# Side-chain replacements in an antibody against TusC

The target was TusC, a small protein from the bacterium Buchnera aphidicola. The site combined a helical surface, bearing hydrophobic and charged side chains, with neighbouring loops. The binder was an antibody Fv, made of heavy-chain (HC) and light-chain (LC) variable domains.

Target sequence: MNKIAFVFSHSPHGTSFGREGLDAIFGVSSILKKISLFFIGDGVLQLIKSYRSERILARNYTSAFSILSFYNIKNFYCCKSSLLERGLNFNTNFILNVNVLDSCVLRLKLVSYDAIINF

Starting binder: VH: EVQLLESGGGLVQPGGSLRLTCATSGFTDEFDLYSWVRQAPGKGLEWVSSYLEYIRKTYYADSVKGRFTISRDNSKSTLSLHMNSLRAEDSALYFCAKFTLPPSPDGEGLSWGQGTLVTVSS VL: DIQMTQSPSTLSASVGDRVTITCRASQSVSYYLAWYQQKPGKAPKLLIYTADDLGSGVPSRFSGSGSGTEFTLTISSLQPDDFATYYCQHYLQAPLTFGQGTKVEIK

This is the structural model for those sequences.
Amino acid sequence: MNKIAFVFSHSPHGTSFGREGLDAIFGVSSILKKISLFFIGDGVLQLIKSYRSERILARNYTSAFSILSFYNIKNFYCCKSSLLERGLNFNTNFILNVNVLDSCVLRLKLVSYDAIINF
Amino acid sequence: EVQLLESGGGLVQPGGSLRLTCATSGFTDEFDLYSWVRQAPGKGLEWVSSYLEYIRKTYYADSVKGRFTISRDNSKSTLSLHMNSLRAEDSALYFCAKFTLPPSPDGEGLSWGQGTLVTVSS
Amino acid sequence: DIQMTQSPSTLSASVGDRVTITCRASQSVSYYLAWYQQKPGKAPKLLIYTADDLGSGVPSRFSGSGSGTEFTLTISSLQPDDFATYYCQHYLQAPLTFGQGTKVEIK
């Protein structure tokens, strides 16, 4: 197993990506050749900067995404139609440098991975 | 409250060594990023080295790589910078800094120490 | 490496003036940008983090804006205490480079 896709489909409110998600990614990172993060559905909302008060109230761990760049994890993808359905556009500045893909292109990319882990 | 206190600066000859320490009392978080930043007299701020607690990884500016070593001892709440093969261009005021990712529960973003002076001169 | 370029290098202003300092990154740093104030002989003080979040205890006349490659620090009404040197820094990834600084002087 060489390539794992981590798929985030839930909003930052109530998400498990925080400490548990980071621990999962880093727990396997030393044995994998490729790690990629995919944001689909409500998961695209995790890419939007949360303000100080929202982080405290929502127990939102999305600000910890900055750690990924320090460990050289940089393969980030986001579903274009998921953004549009939520009134966002692909010119939105996100907290990660994501590649915005059409759903069909994103689906083809996911097929290339050995495993897919959903959050 | 986070408090940062540097020590270990002084006068040293080129090629010499120094060990800087930074006492990091107060709240700590496993997502802390500890840094050394230096400022030569009359010059701007220059990042030197960082330690990211969560993954226990060290980072160095190209100008110091191979000569400087950053280390963290959580049991003693200290950050250290071991400086070897010192050069005249390493002369600066050295600051210890801490940044928490995400910000700490009390909203503190980044704390700086007062600095410790290193002078490399023959 | 991501290079940070500040402008202007020096700025002369009067008390009450609106002051704007810009910082440009050579490639996107998303929102991971901080602004610092430094007075002679003192440690830097955090003003803004995450591009536009105000640091603890920082007066509301300070504000930050921008994301990606273009960032601004604004002082809405300059006070005597605001004459200092200002630095931007990104913290997206190592190296955590600073801008060269902007000195704000009394006109």

Numbering runs sequentially along each chain, following no antibody scheme. Binder residues carry the prefix HC or LC, and residues without it belong to the target. However plausible they seem, all structures and binding effects here were computed, not measured.

In the starting model, HC CDR-H1 and CDR-H2 faced the helical residues Arg19, Leu22, Asp23, Phe26, Ile67, Phe70 and Tyr71. The light chain reached Lys49, Lys74 and the loop from Asn93 to Asn97. Each round modified the parent, meaning the best design so far, and was compared with it.

## Round 1: LC D52Y

Replacing LC Asp52 in CDR-L2 with tyrosine was predicted to be deleterious. The aspartate had formed a salt bridge with Lys49, which an uncharged ring cannot reproduce. Lost charge pairing or added bulk may have been responsible, but the variant could not be placed reliably on the target. The parent was kept.

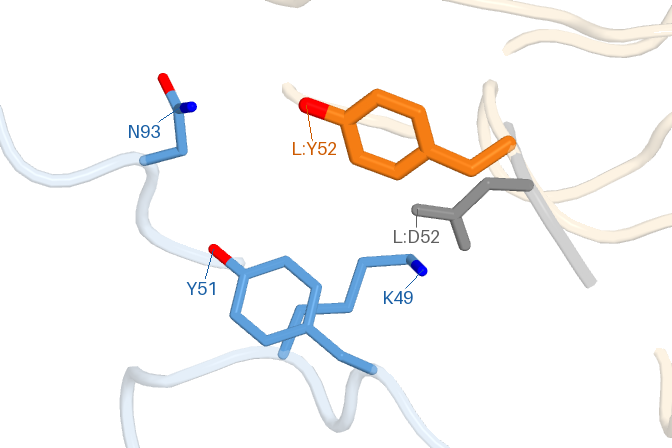
LC D52Y near Lys49, Tyr51 and Asn93, with the old side chain gray, the new one orange and target residues blue. Throughout, dashed lines are the polar contacts of just the one model drawn; the text counts only contacts that most of the models share.

## Round 2: LC Y32P

Proline in place of LC Tyr32 sent computed binding sharply down. This CDR-L1 tyrosine had rested against Ser66 and Ile95 and hydrogen-bonded to the Ile95 backbone. Proline has little reach and restricts its own backbone, so it may have both removed contact and distorted the loop. No dependable bound model emerged, and the tyrosine stayed.

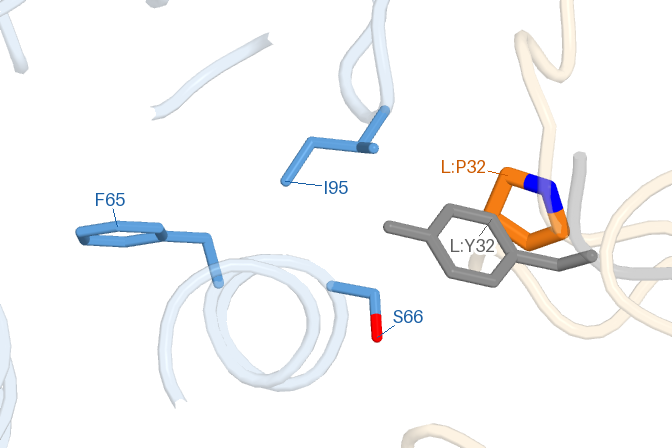
LC Y32P beside Phe65, Ser66 and Ile95.

## Round 3: LC Q93D

Changing LC Gln93 in CDR-L3 to aspartate was predicted to be beneficial. The glutamine's hydrogen bond to Lys74 became a salt bridge. A carboxylate can accept hydrogen bonds from lysine while also complementing its positive charge, which probably explained the gain. This variant became the parent.

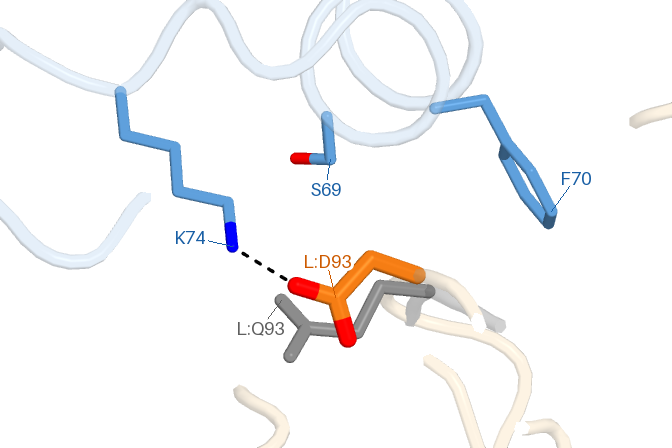
LC Q93D with Ser69, Phe70 and Lys74.

## Round 4: HC L33G

Glycine at HC position 33 in CDR-H1 was predicted to be very harmful. HC Leu33 had lain against Phe70, whereas glycine made no lasting contact with the target. Removing the side chain probably left a gap beside the aromatic ring and loosened the loop. New contacts elsewhere, including a salt bridge from HC Asp29 to Arg59, did not compensate, and the leucine was retained.

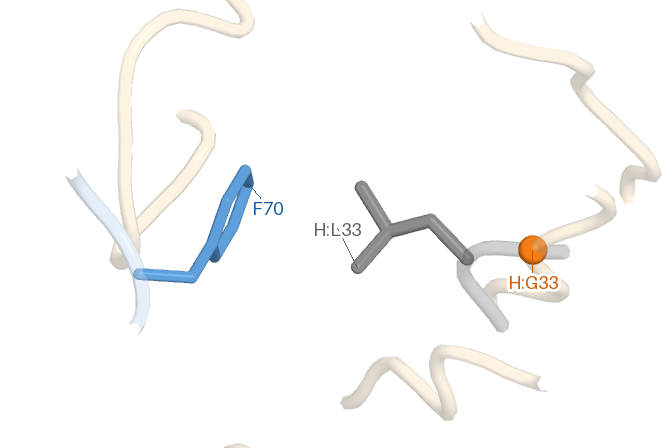
HC L33G next to Phe70.

## Round 5: HC E30D + LC S30A

With HC Glu30 shortened to aspartate and LC Ser30 changed to alanine, computed binding went up. In CDR-H1, HC Asp30 preserved the salt bridge to Arg19 and also nestled against that residue. In CDR-L1, LC Ala30 gave up the serine's hydrogen bonds to the Phe94 and Ile95 backbone for nonpolar contact with Ile95.

Elsewhere, HC Tyr54 gained a hydrogen bond to the Asp23 backbone, and LC Asp52 touched and hydrogen-bonded to Tyr51. A closer fit may have helped, but neither replacement was tested alone, so the credit could not be divided. Both were carried forward.

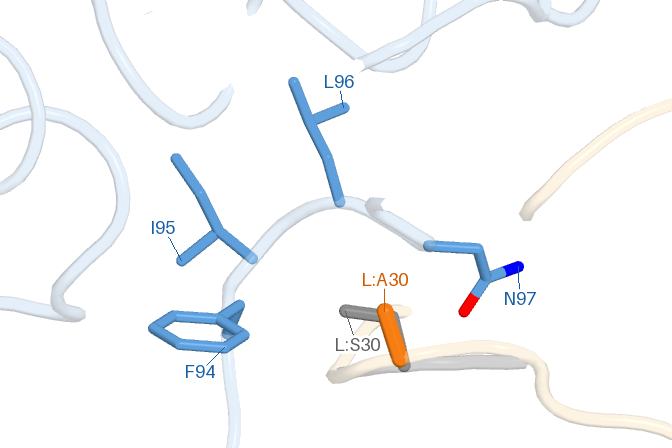
LC S30A beside Phe94, Ile95, Leu96 and Asn97.

## Round 6: LC A94Y

The design with tyrosine in place of LC Ala94 ranked far worse. This CDR-L3 alanine had only grazed Phe70. Although a nearby aromatic ring might seem to invite another, there may have been no room for one. The variant's bound arrangement was too uncertain to confirm crowding, and the parent stood.

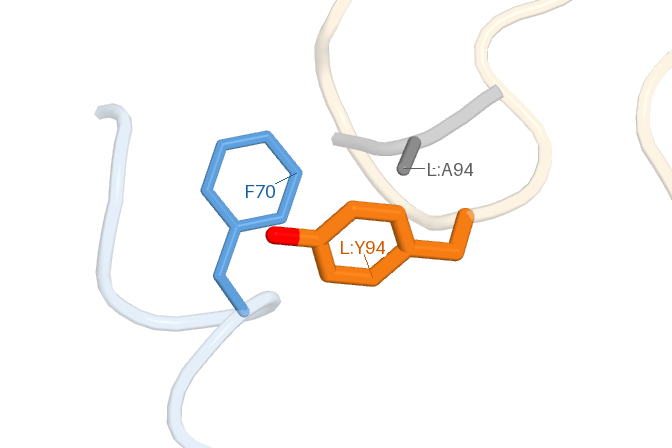
LC A94Y near Phe70.

## Round 7: HC S104P

Replacing HC Ser104 in CDR-H3 with proline was predicted to be neutral. The serine had made only marginal contact with Arg59, and the proline had no persistent partner. LC Asp52 also lost its contacts with Tyr51, without evident cost. The position seemed peripheral to the interface, and the replacement was not adopted.

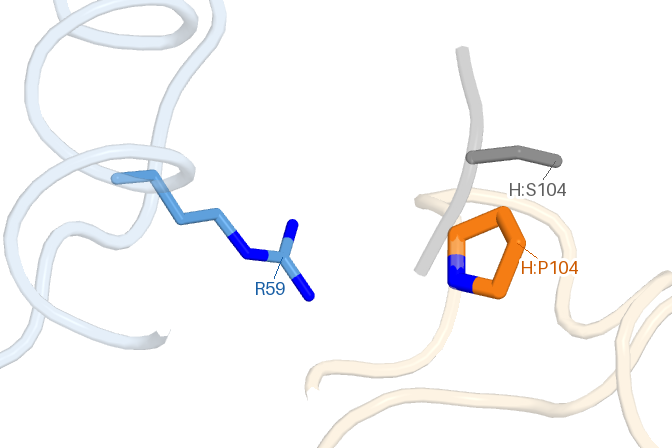
HC S104P near Arg59.

## Round 8: HC Y59R

Computed binding went down when HC Tyr59 in CDR-H2 became arginine. The tyrosine had both leaned on Phe70 and hydrogen-bonded to its backbone, while arginine kept only the packing. HC Leu52 gained contact with Tyr71, but HC Tyr54 lost contact with Arg19 and Leu22. The rigid phenol probably served both roles at Phe70 better than a flexible, charged chain could, and it was kept.

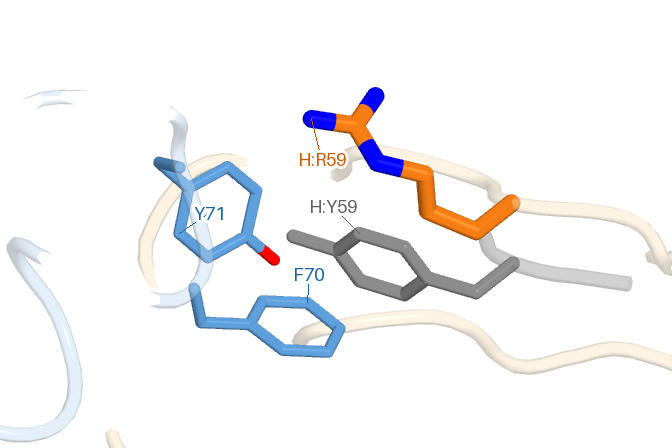
HC Y59R with Phe70 and Tyr71.

## Round 9: LC Y31L

Leucine in place of LC Tyr31 in CDR-L1 was predicted to be helpful. It retained the tyrosine's contacts with Lys49, Phe94 and Ile95 but no longer reached Asn93, and HC Pro102 lost contact with Arg59. A smaller aliphatic group may have fitted more comfortably between the hydrophobic residues and the lysine's hydrocarbon stem, although the contacts alone did not explain the gain. This design became the parent.

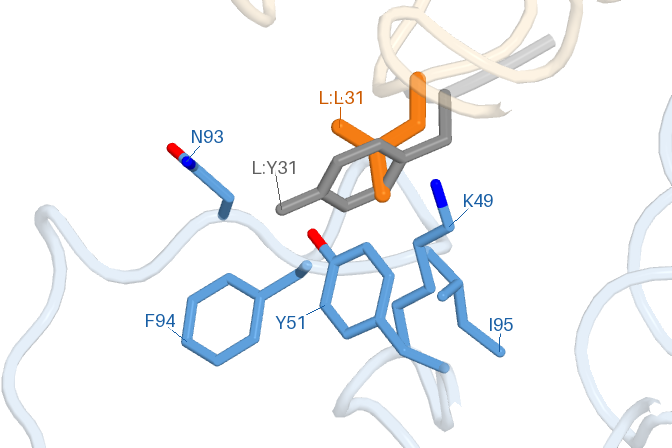
LC Y31L among Lys49, Tyr51, Asn93, Phe94 and Ile95.

## Round 10: HC Y54W

Enlarging HC Tyr54 in CDR-H2 to tryptophan was predicted to be deleterious. The tyrosine had lain against Arg19, Leu22 and Phe26 and hydrogen-bonded to both the side chain and backbone of Asp23. Tryptophan extended the packing to Asp23 and Ile67 but lost those bonds.

HC Pro102 gained a backbone hydrogen bond to Arg59, while HC Phe31 parted from Leu22, LC Ala30 from Leu96 and LC Leu31 from Ile95. The larger ring may have shifted the whole binder unfavorably. The parent was unchanged.

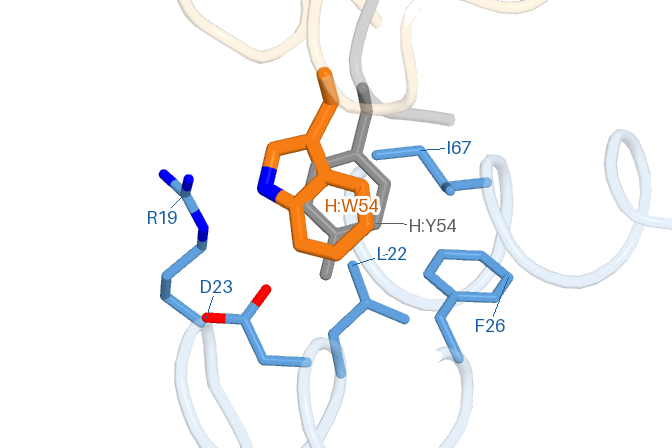
HC Y54W with Arg19, Leu22, Asp23, Phe26 and Ile67.

## Round 11: LC Y32L + LC D52E

Combining leucine at LC position 32 with glutamate at LC position 52 left computed binding about the same. LC Leu32 still touched Ile95 but lacked the tyrosine's hydrogen bond and its contact with Ser66. LC Glu52 kept the salt bridge to Lys49 and added packing against it. Nearby, LC Thr50 lost its backbone hydrogen bond to Lys49.

Unlike the replacements in rounds 1 and 2, these preserved a sizeable hydrophobic group and a negative charge, which may explain the tolerance. Opposing effects could also have cancelled. Neither was carried forward.

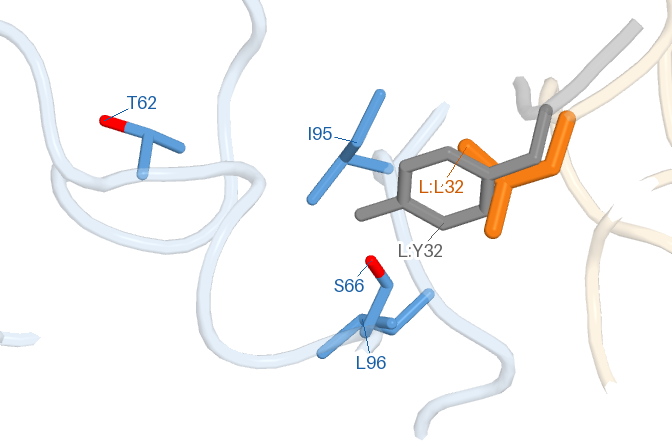
LC Y32L with Thr62, Ser66, Ile95 and Leu96.

## Round 12: LC A30N

With asparagine replacing LC Ala30, the design ranked worse. In the parent, the alanine touched Leu96. Asparagine instead met Ile95 and hydrogen-bonded to Asn97 and the Phe94 backbone, while LC Ser28 lost its hydrogen bonds to Asn97 and HC Tyr54 lost contact with Arg19. The larger amide apparently displaced existing interactions in making its own, so alanine remained.

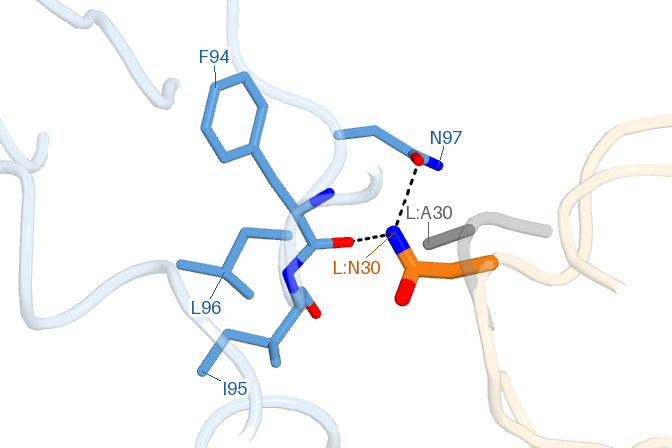
LC A30N alongside Phe94, Ile95, Leu96 and Asn97.

## Round 13: HC K57Y

Exchanging HC Lys57 in CDR-H2 for tyrosine was predicted to be harmless, though no improvement. Both side chains rested against Tyr71. The lysine's hydrocarbon stem evidently supplied this contact about as well as a ring did, and the parent was retained.

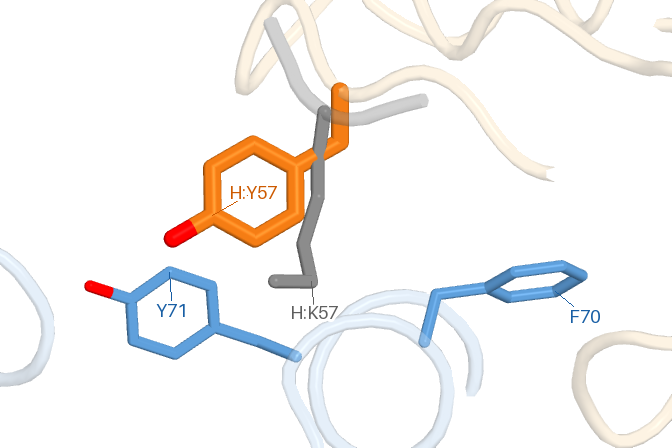
HC K57Y beside Phe70 and Tyr71.

## Round 14: LC T50S

Serine in place of LC Thr50 in CDR-L2 was predicted to be neutral. The backbone hydrogen bond to Lys49 survived, but packing against that lysine disappeared with the methyl group. HC Lys57 also lost contact with Tyr71, and LC Ala30 with Leu96. These contacts seemed to contribute little, and with nothing gained, the threonine stayed.

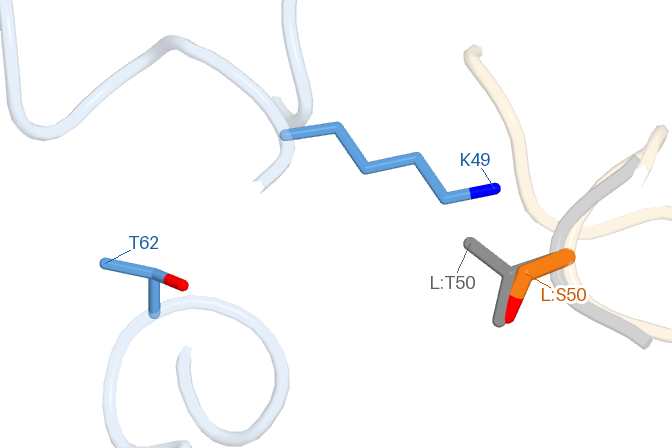
LC T50S with Lys49 and Thr62.

## Round 15: LC Y49H

Changing the framework residue LC Tyr49 to histidine made little difference to computed binding. Neither side chain engaged the target consistently, which probably explained the indifference. The replacement was set aside.

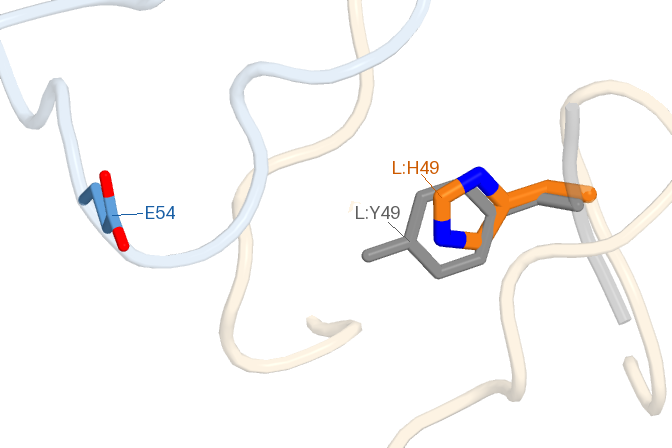
LC Y49H near Glu54.

## Round 16: HC Y54H

The design with histidine replacing HC Tyr54 ranked about level with the parent. Histidine abandoned Arg19, Leu22, Asp23 and Phe26, instead touching and hydrogen-bonding to Tyr71. The salt bridges from HC Asp29 to Arg59 and HC Asp30 to Arg19 vanished, as did the contact between HC Phe31 and Leu22.

The contacts did not explain why so much loss was tolerated. The result did suggest that bonding to Asp23 was dispensable, and that tryptophan's penalty owed more to bulk. The parent was kept.

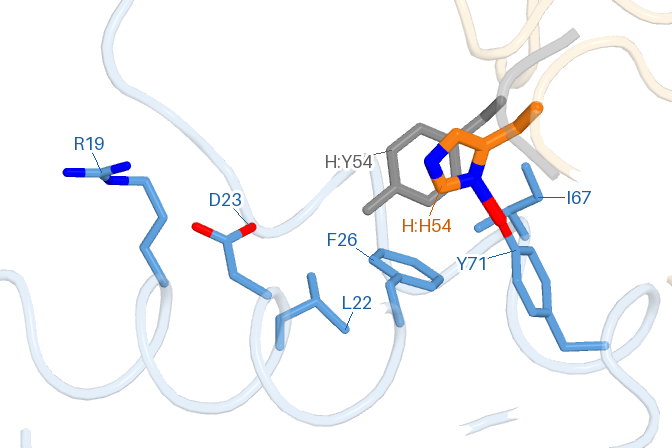
HC Y54H with Arg19, Leu22, Asp23, Phe26, Ile67 and Tyr71.

## The final design

The best design was the parent established in round 9, carrying HC E30D + LC S30A + LC Y31L + LC Q93D. It ranked far better than the start, and its interface was predicted with moderate confidence.

Final binder: VH: EVQLLESGGGLVQPGGSLRLTCATSGFTDDFDLYSWVRQAPGKGLEWVSSYLEYIRKTYYADSVKGRFTISRDNSKSTLSLHMNSLRAEDSALYFCAKFTLPPSPDGEGLSWGQGTLVTVSS VL: DIQMTQSPSTLSASVGDRVTITCRASQSVALYLAWYQQKPGKAPKLLIYTADDLGSGVPSRFSGSGSGTEFTLTISSLQPDDFATYYCQHYLDAPLTFGQGTKVEIK

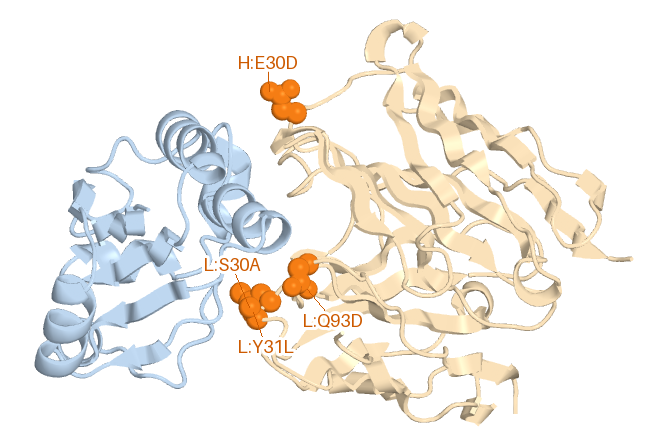
The final complex, with the target pale blue, the binder pale orange and side chains that differ from the start as orange spheres.

## What the predictions favor against TusC

On the helical surface, the predictions favored enclosing Phe70 with hydrophobic side chains. HC Leu33 and HC Tyr59, with its hydrogen bond to the target backbone, both appeared important, and HC Leu52, HC Leu101 and LC Leu96 completed the cluster. The neighbouring patch around Leu22, Phe26 and Ile67 was covered by HC Phe31, HC Tyr54 and HC Ile55.

Basic target residues were best met by acids: LC Asp93 at Lys74, a carboxylate at LC position 52 for Lys49 and, less certainly, HC Asp30 at Arg19. Along the loop from Phe94 to Leu96, the predictions favored small LC Ala30, aliphatic LC Leu31 and a substantial hydrophobic side chain at LC position 32.

The changes to avoid were removing side-chain packing or the tyrosine hydrogen bond at Phe70, placing proline at LC position 32 or asparagine at LC position 30, and introducing larger rings at HC position 54 or LC positions 52 and 94. Complementary charge and well-matched size improved predicted binding more reliably than extra contacts did.